# Editing a nanobody against a response regulator receiver protein

The target is a response regulator receiver protein from Pseudomonadota, possibly a single domain of it. The site combines a largely hydrophobic helical surface with neighboring loops.

Target sequence: MLHCFIVDDSDIIRKFTRLIFENLGFRVSEADGPVAAFERLRTESPDYILVDWRLPDTNSIEFIAKLRTLPLDQRPYIIYLVTENEPHEIKRALAAGADSFLLKPFNREIIEMKLAEIRVTA

Starting nanobody: QLQLVESGGGLVQAGGSMRLSCAASGSVRGKIMGWHRQAPGKQRELVAAIYGEYTIYDDSVKGRFTISRDNTKNTVYLQMNSLKVEDTAVYYCARLSWGLPGEPDYWGQGTQVTVSS

Structure prediction before any mutation:
């Protein structure tokens, strides 16, 4: 069972994102910010990490960079979640260690297409 | 500009049922729609939300309330069963934003629900 870890401070968005991934057969864990995220990552090594572009108390791109320094058992696929296609910000997130990005809003079909794309190119 | 108009509120005895409706002036398809409520002296709180085929509920209403949507009528519903005095509040229909900070960007005028013992 693949493991998706969602880092997003919006309770409602995080809950809908969880429901989409669970419906797709994923095990899901969540954090509402970077402190909670690092705490969970001490004992978890997810297959996918979704990182919202806005997090409390830290820049999400800096958070992605720190994730890449963690001694995880496997390298997670990091997806940077944004509301607008801002090339400079997306480029910085990719440079910091994100593997791709995804525009909000998204639904089950959009997530399925994204996951299929990742699997084919992996 | 989206307008949201609630209806269906009123007085009901505890244990009873009531259905609220929210007529939208625009499409609700593909949107996060929700019901919030505000009891006297309290802050407005989320009751239920719907997005596509997915629904979420506050723990206090799970198993008693059902949110639903009719995309052809641009209408969102809240079926409330096994009503309790604690459910007394003004109920608001809202559209929630996927943007920052993920709070409602449109509100209805509200409809009063009063549950008597």
């Amino acid at each position: 069972m693949l493991h998706c870890f969602i880092v997003d401070d919006s309770d409602i968005i995080r809950k809908f994102t969880r429901l989409i991934f669970e419906n797709l057969g994923f095990r899901v864990s969540e954090a509402d910010g970077p402190v909670a995220a690092f705490e969970r990552l001490r004992t978890e090594s997810p297959d996918y990490i979704l990182v919202d572009w806005r997090l409390p108390d830290t820049n999400s791109i800096e958070f992605i960079a720190k994730l890449r320094t963690l001694p995880l058992d496997q390298r997670p696929y990091i997806i940077y979640l944004v509301t607008e296609n801002e090339p400079h910000e997306i480029k910085r997130a990719l440079a910091a260690g994100a593997d791709s990005f995804l525009l909000k809003p998204f639904n089950r079909e959009i997530i399925e297409m994204k996951l299929a794309e990742i699997r084919v190119t992996a | 500009q989206l307008q949201l108009v609630e209806s269906g509120g009123g007085l009901v005895q505890a244990g009873g049922s009531m259905r609220l409706s929210c007529a939208a002036s625009g499409s609700v398809r593909g949107k996060i729609m929700g019901w919030h409520r505000q009891a006297p002296g309290k802050q407005r709180e989320l009751v239920a939300a719907i997005y596509g085929e997915y629904t979420i509920y506050d723990d206090s209403v799970k198993g008693r309330f059902t949110i639903s949507r009719d995309n052809t009528k641009n209408t969102v519903y809240l079926q409330m069963n096994s009503l309790k005095v604690e459910d007394t509040a003004v109920y608001y229909c809202a559209r929630l934003s996927w943007g920052l900070p993920g709070e409602p960007d449109y509100w209805g005028q509200g409809t009063q629900v009063t549950v008597s013992s």

All structures and effects on binding are computed estimates, untested by experiment. Numbering is sequential along each chain, and residues belong to the binder unless marked as the target's. Each step edits the incumbent, the best design so far, and edits are carried forward only when predicted affinity is higher.

## Step 1: I50P/L100T

Problem: What do proline in CDR2 and threonine in CDR3 do?

Solution: Predicted affinity is much lower. I50 grazes target F16 and L100 rests on target W53 and R54, but the variant cannot be placed reliably. Proline may distort the CDR2 backbone, though neither edit is isolated.

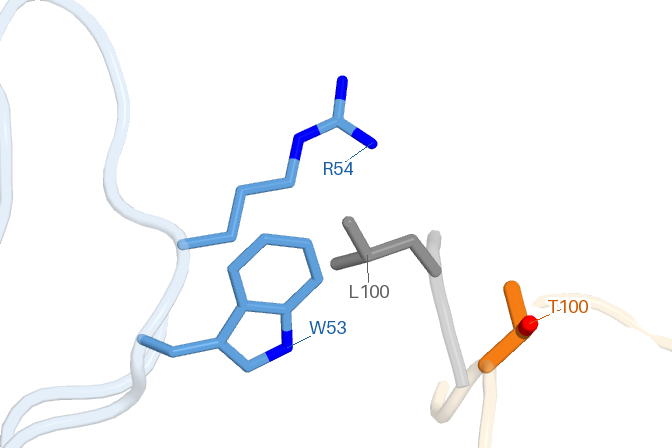
L100T, overlaid on the earlier pose, near target W53 and R54 (old side chain gray, new orange, target blue). Throughout, dashed lines are the polar contacts of just the one model drawn; the description keeps to bonds found in a majority of the models.

## Step 2: W98F

Problem: How does a smaller aromatic fare in CDR3?

Solution: It gives lower predicted affinity. Both rings contact target I13, K104, P105 and F106, so tryptophan's broader surface probably covers this patch more fully.

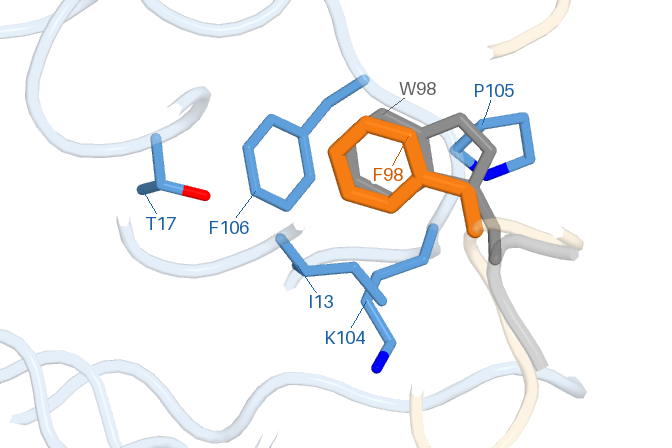
W98F beside target I13, K104, P105 and F106.

## Step 3: Y51T/G99R

Problem: What if CDR2 loses a ring while CDR3 gains arginine?

Solution: Predicted affinity is lower. T51 keeps target F16 but loses tyrosine's packing and hydrogen bond with target F106, and Y54 leaves target N23. These losses apparently outweigh new packing by R99 on target W53 and T83, and by P101 on target I12 and I13.

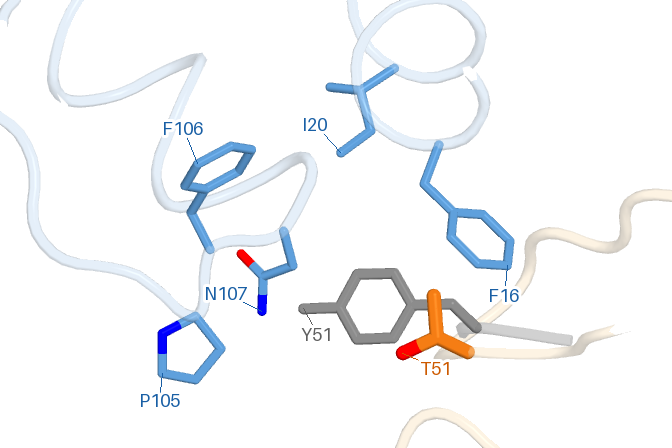
Y51T with target F16 and F106.

## Step 4: Y54R/S97I

Problem: What follows from arginine in CDR2 and isoleucine in CDR3?

Solution: The pair has far lower predicted affinity, and no dependable complex emerges. In the incumbent, S97 skims target I13, while Y54 covers target F16, L19, I20 and N23. A charge may suit that mostly nonpolar patch poorly, but either edit could be responsible.

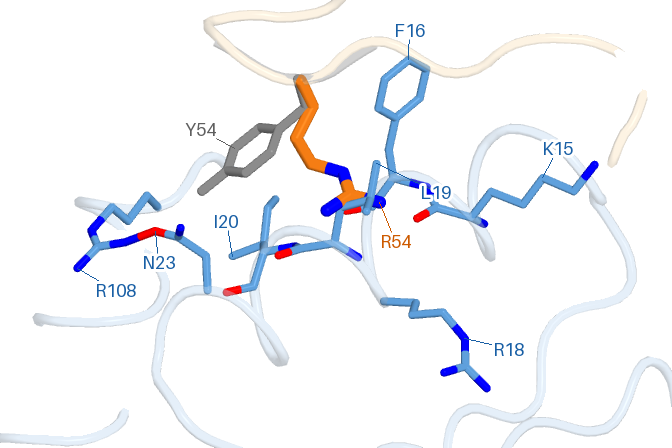
Y54R, overlaid on the earlier pose, near target F16, L19, I20 and N23.

## Step 5: K31Y

Problem: Does exchanging a CDR1 lysine for tyrosine matter?

Solution: Predicted affinity is about the same. Neither side chain steadily engages the target, and a new contact between I32 and target I12 brings no evident benefit.

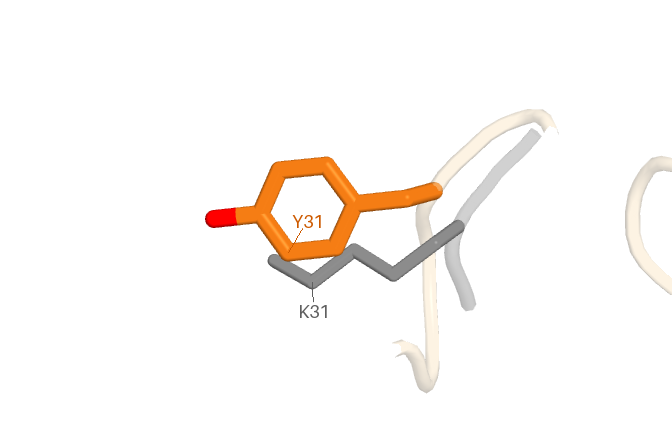
K31Y, with no target residue close enough to draw.

## Step 6: L96I/W98F

Problem: What happens when phenylalanine at 98 comes with isoleucine at 96?

Solution: Predicted affinity is essentially unchanged. Position 96 still meets target I12, while F98 keeps target I13, K104 and P105 but loses target F106. Since W98F alone is unfavorable, L96I may compensate, although the contacts do not show how.

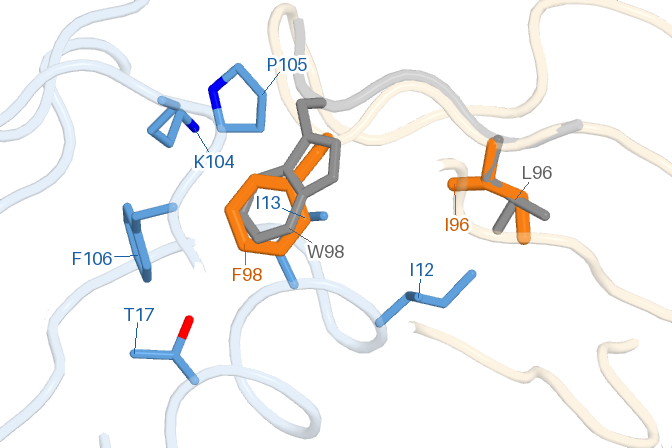
L96I/W98F near target I12, I13, P105 and F106.

## Step 7: E53Q/I56W

Problem: How does CDR2 respond to losing a charge and gaining bulk?

Solution: Predicted affinity is much lower. Q53 loses glutamate's faint contacts with target N23 and R108. W56 retains target K15 and F16 but gives up target I12, which A49 now touches. Tryptophan may fit this helix poorly, though the lost charge could also matter.

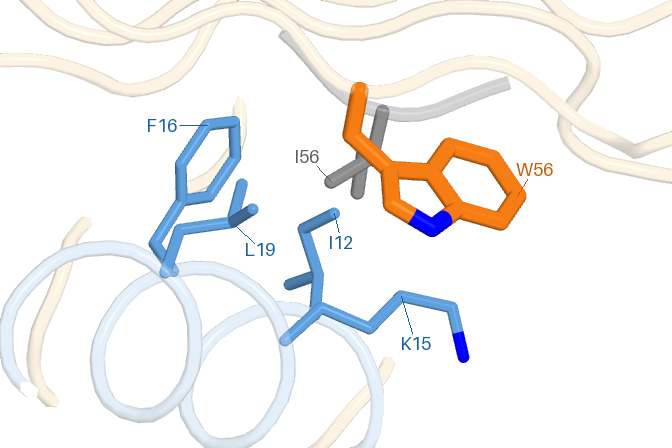
I56W against target I12, K15 and F16.

## Step 8: K31H

Problem: What does histidine do in CDR1?

Solution: It leaves predicted affinity about level. Like lysine, it makes no lasting target contact.

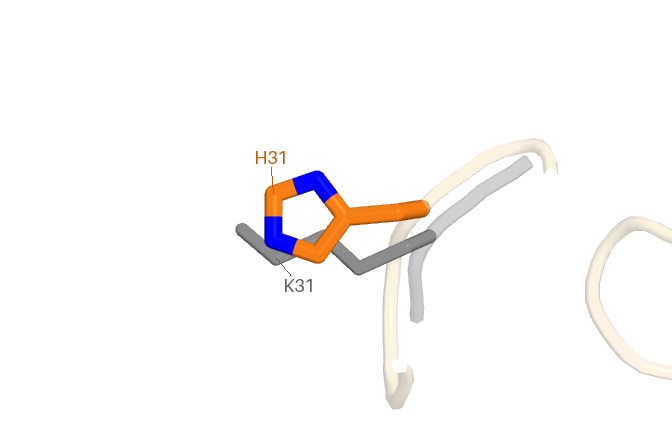
K31H, with no target residue in drawing range.

## Step 9: L100S

Problem: What if a CDR3 leucine becomes a small, polar serine?

Solution: Predicted affinity is higher, and this variant becomes the incumbent. Leucine's packing against target W53 and R54 disappears, with no steady replacement. The contacts do not explain the gain; perhaps that packing holds the loop awkwardly.

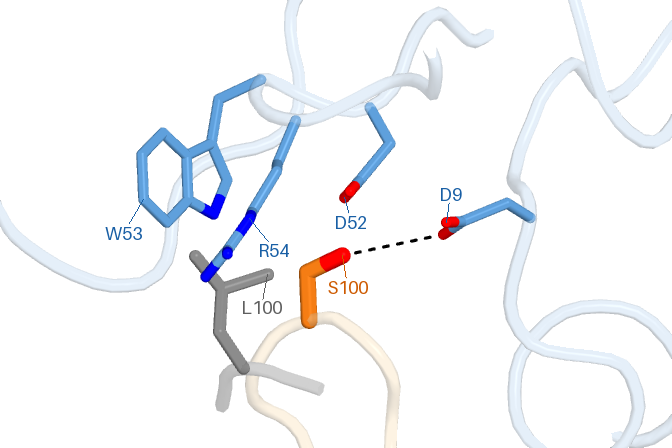
L100S near target W53 and R54.

## Step 10: G52D/Y54F

Problem: How does CDR2 fare with an added aspartate and one less hydroxyl?

Solution: The pair yields higher predicted affinity and joins L100S in the incumbent. Unlike glycine, D52 brushes target N107, which Y51 now also contacts. F54 keeps target F16, L19 and I20 and adds target N23. A less polar ring may suit this patch, but the credit cannot be divided.

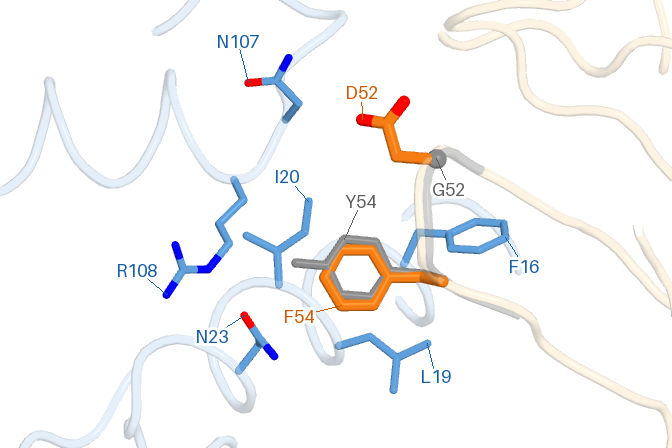
G52D/Y54F with target F16, L19, I20, N23 and N107.

## Step 11: I32W/F54Y

Problem: What comes of enlarging residue 32 while restoring tyrosine at 54?

Solution: Predicted affinity is far lower, with no trustworthy pose. Both I32 and F54 lean on target F16 in the incumbent. Tyrosine is accommodated in earlier designs, so crowding by tryptophan is a plausible but unproven cause.

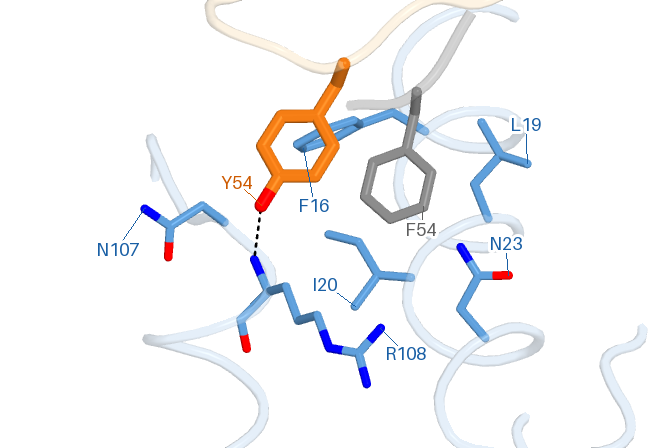
F54Y near target F16, L19, I20 and N23.

## Step 12: I32V/Y51I

Problem: What is the effect of smaller aliphatic residues at 32 and 51?

Solution: The result is much lower predicted affinity. Both still touch target F16, but I51 loses packing on target F106 and N107 and the hydrogen bond to the target F106 backbone. Together with step 3, this suggests that tyrosine's reach and hydroxyl matter.

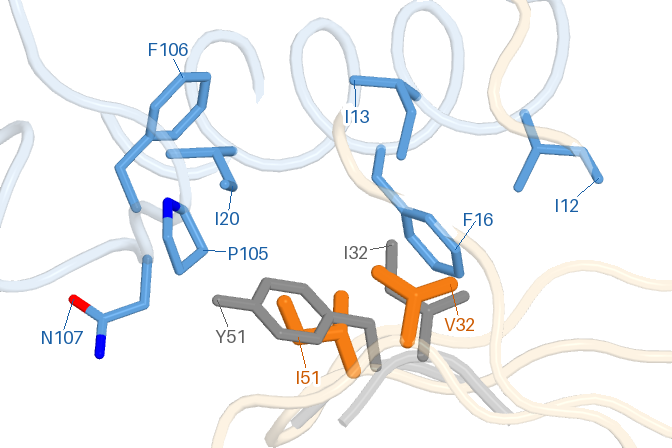
I32V/Y51I beside target F16, F106 and N107.

## Step 13: I32T/S97Y

Problem: How do threonine in CDR1 and tyrosine in CDR3 perform?

Solution: Predicted affinity is lower. T32 still meets target F16, as W98 now does, while Y97 only grazes target I13 and T83. Threonine may place a hydroxyl unfavorably against a nonpolar ring, with little return from tyrosine's bulk.

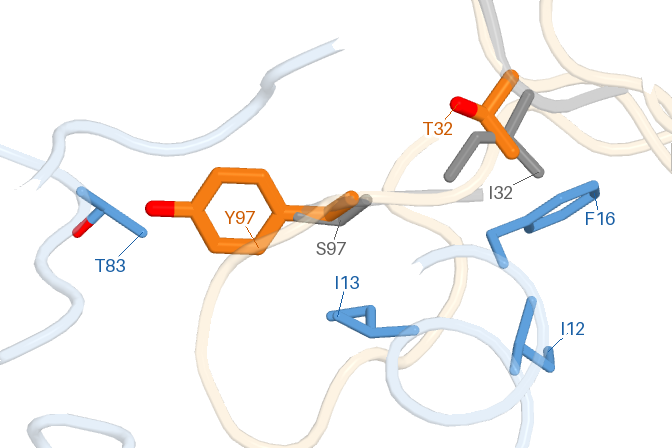
I32T/S97Y near target I13, F16 and T83.

## Step 14: K31H

Problem: What does histidine at 31 do in the present incumbent?

Solution: Predicted affinity hardly moves. Again, neither residue holds a contact with the target.

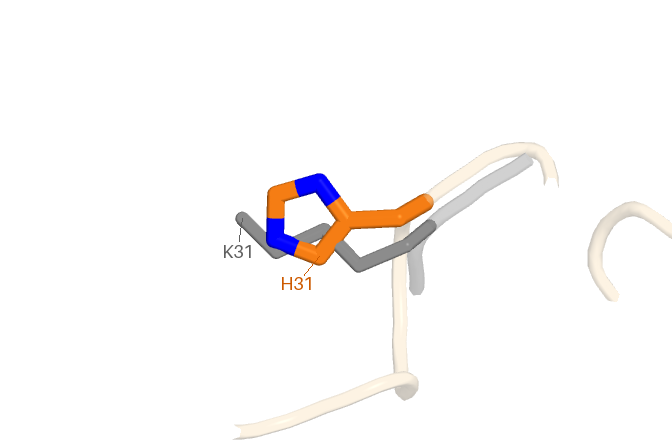
K31H, with no target residue near enough to show.

## Step 15: P101T/G102L

Problem: What if CDR3's proline and glycine become threonine and leucine?

Solution: Predicted affinity comes out lower. Position 101 stays marginal, L102 packs against target S10, I12 and I13, and S100 gains target W53 and a hydrogen bond to target R54. However, W98 loses its backbone hydrogen bond to target K104. Added contacts may come at the expense of loop shape.

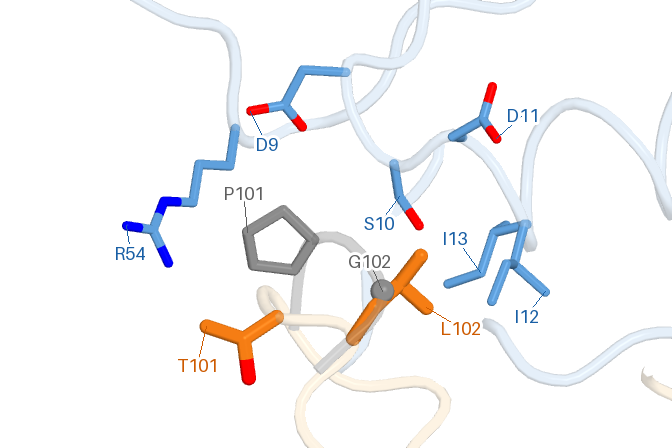
P101T/G102L with target S10, I12, I13 and R54.

## Step 16: F54V

Problem: How does valine compare with phenylalanine at 54?

Solution: Its predicted affinity is much lower. Valine keeps target F16 and L19 but loses target I20 and N23. Hydrophobicity alone seems insufficient without a ring's reach.

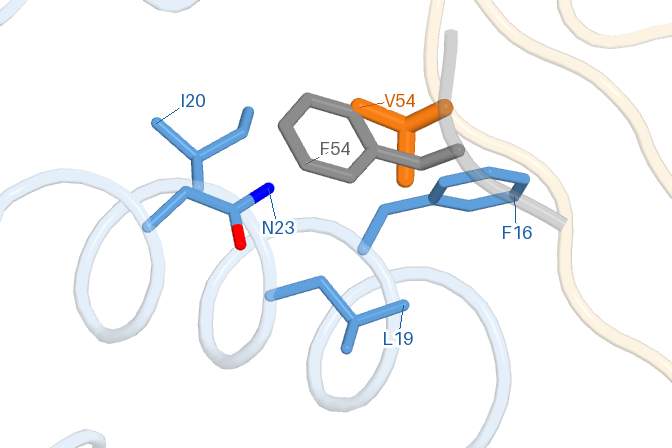
F54V against target F16, L19, I20 and N23.

## Step 17: T55I/P101S

Problem: What do isoleucine at 55 and serine at 101 change?

Solution: Predicted affinity stays similar. Both positions remain peripheral, 55 beside target F16 and L19, and 101 beside target S10, R54 and now D9. I56 trades target I12 for L19, perhaps an even exchange.

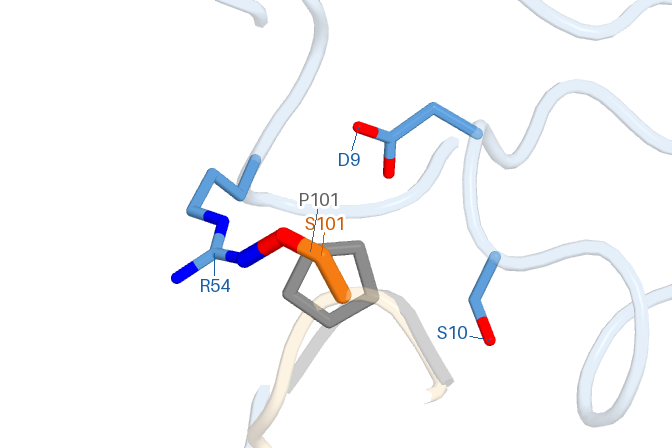
P101S near target D9, S10 and R54.

## Step 18: D52N

Problem: What happens when aspartate 52 becomes its neutral amide?

Solution: Predicted affinity is roughly unchanged. Either residue lightly touches target N107, so the charge appears dispensable.

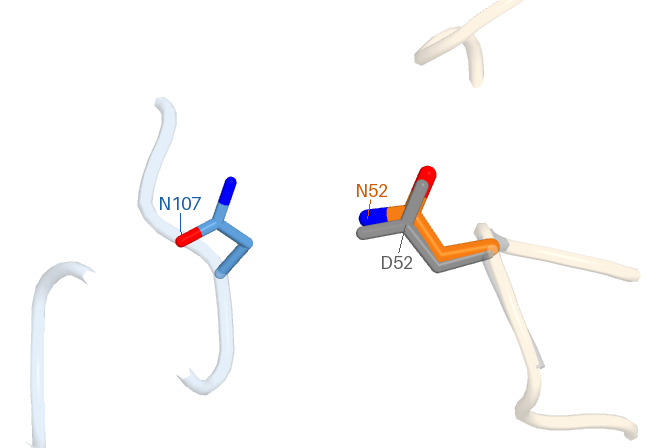
D52N beside target N107.

## Step 19: S100L/P104R

Problem: What follows from restoring leucine at 100 alongside arginine at 104?

Solution: Predicted affinity is higher, and both edits are kept. Whereas serine skims target S10, L100 lies against target T83, K104 and P105, different partners from its original ones. P101 gains target E84 and F54 gains target R108, while L46 leaves target I12 and W98 loses its backbone hydrogen bond to target K104. R104 has no steady target contact, so replacing proline may act by letting CDR3 rearrange.

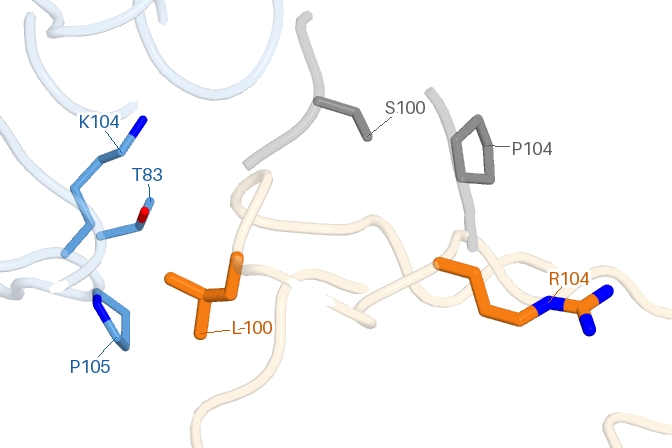
S100L/P104R near target T83, K104 and P105, with the old binder overlaid on the new pose.

## The resulting design

The best design carries G52D/Y54F/P104R and has much higher predicted affinity than the start.

Final sequence: QLQLVESGGGLVQAGGSMRLSCAASGSVRGKIMGWHRQAPGKQRELVAAIYDEFTIYDDSVKGRFTISRDNTKNTVYLQMNSLKVEDTAVYYCARLSWGLPGERDYWGQGTQVTVSS

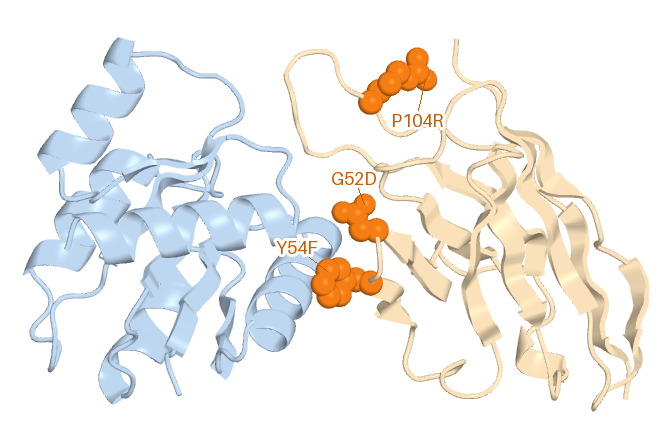
The final complex, with the target pale blue, the binder pale orange and side chains that differ from the start as orange spheres.

## What this target wants

The predictions favor nonpolar packing around target I12 and F16, supplied by I32, A49, I56 and L96, together with three aromatics. Y51 reaches the target F106 backbone with a hydrogen bond, F54 spans target F16, L19, I20 and N23, and W98 bridges target I13 and the target loop from K104 to F106. Leucine at 100 is favored in the company of R104, where it reaches target T83, K104 and P105.

Position 31 tolerates the changes tried, and 52 accepts aspartate or asparagine. The models disfavor shrinking the three aromatics, although L96I appears to offset W98F. On the weaker evidence of paired edits, they also discourage proline at 50, charge at 54, bulk at 32, 56, 97 or 102, and polarity at 32.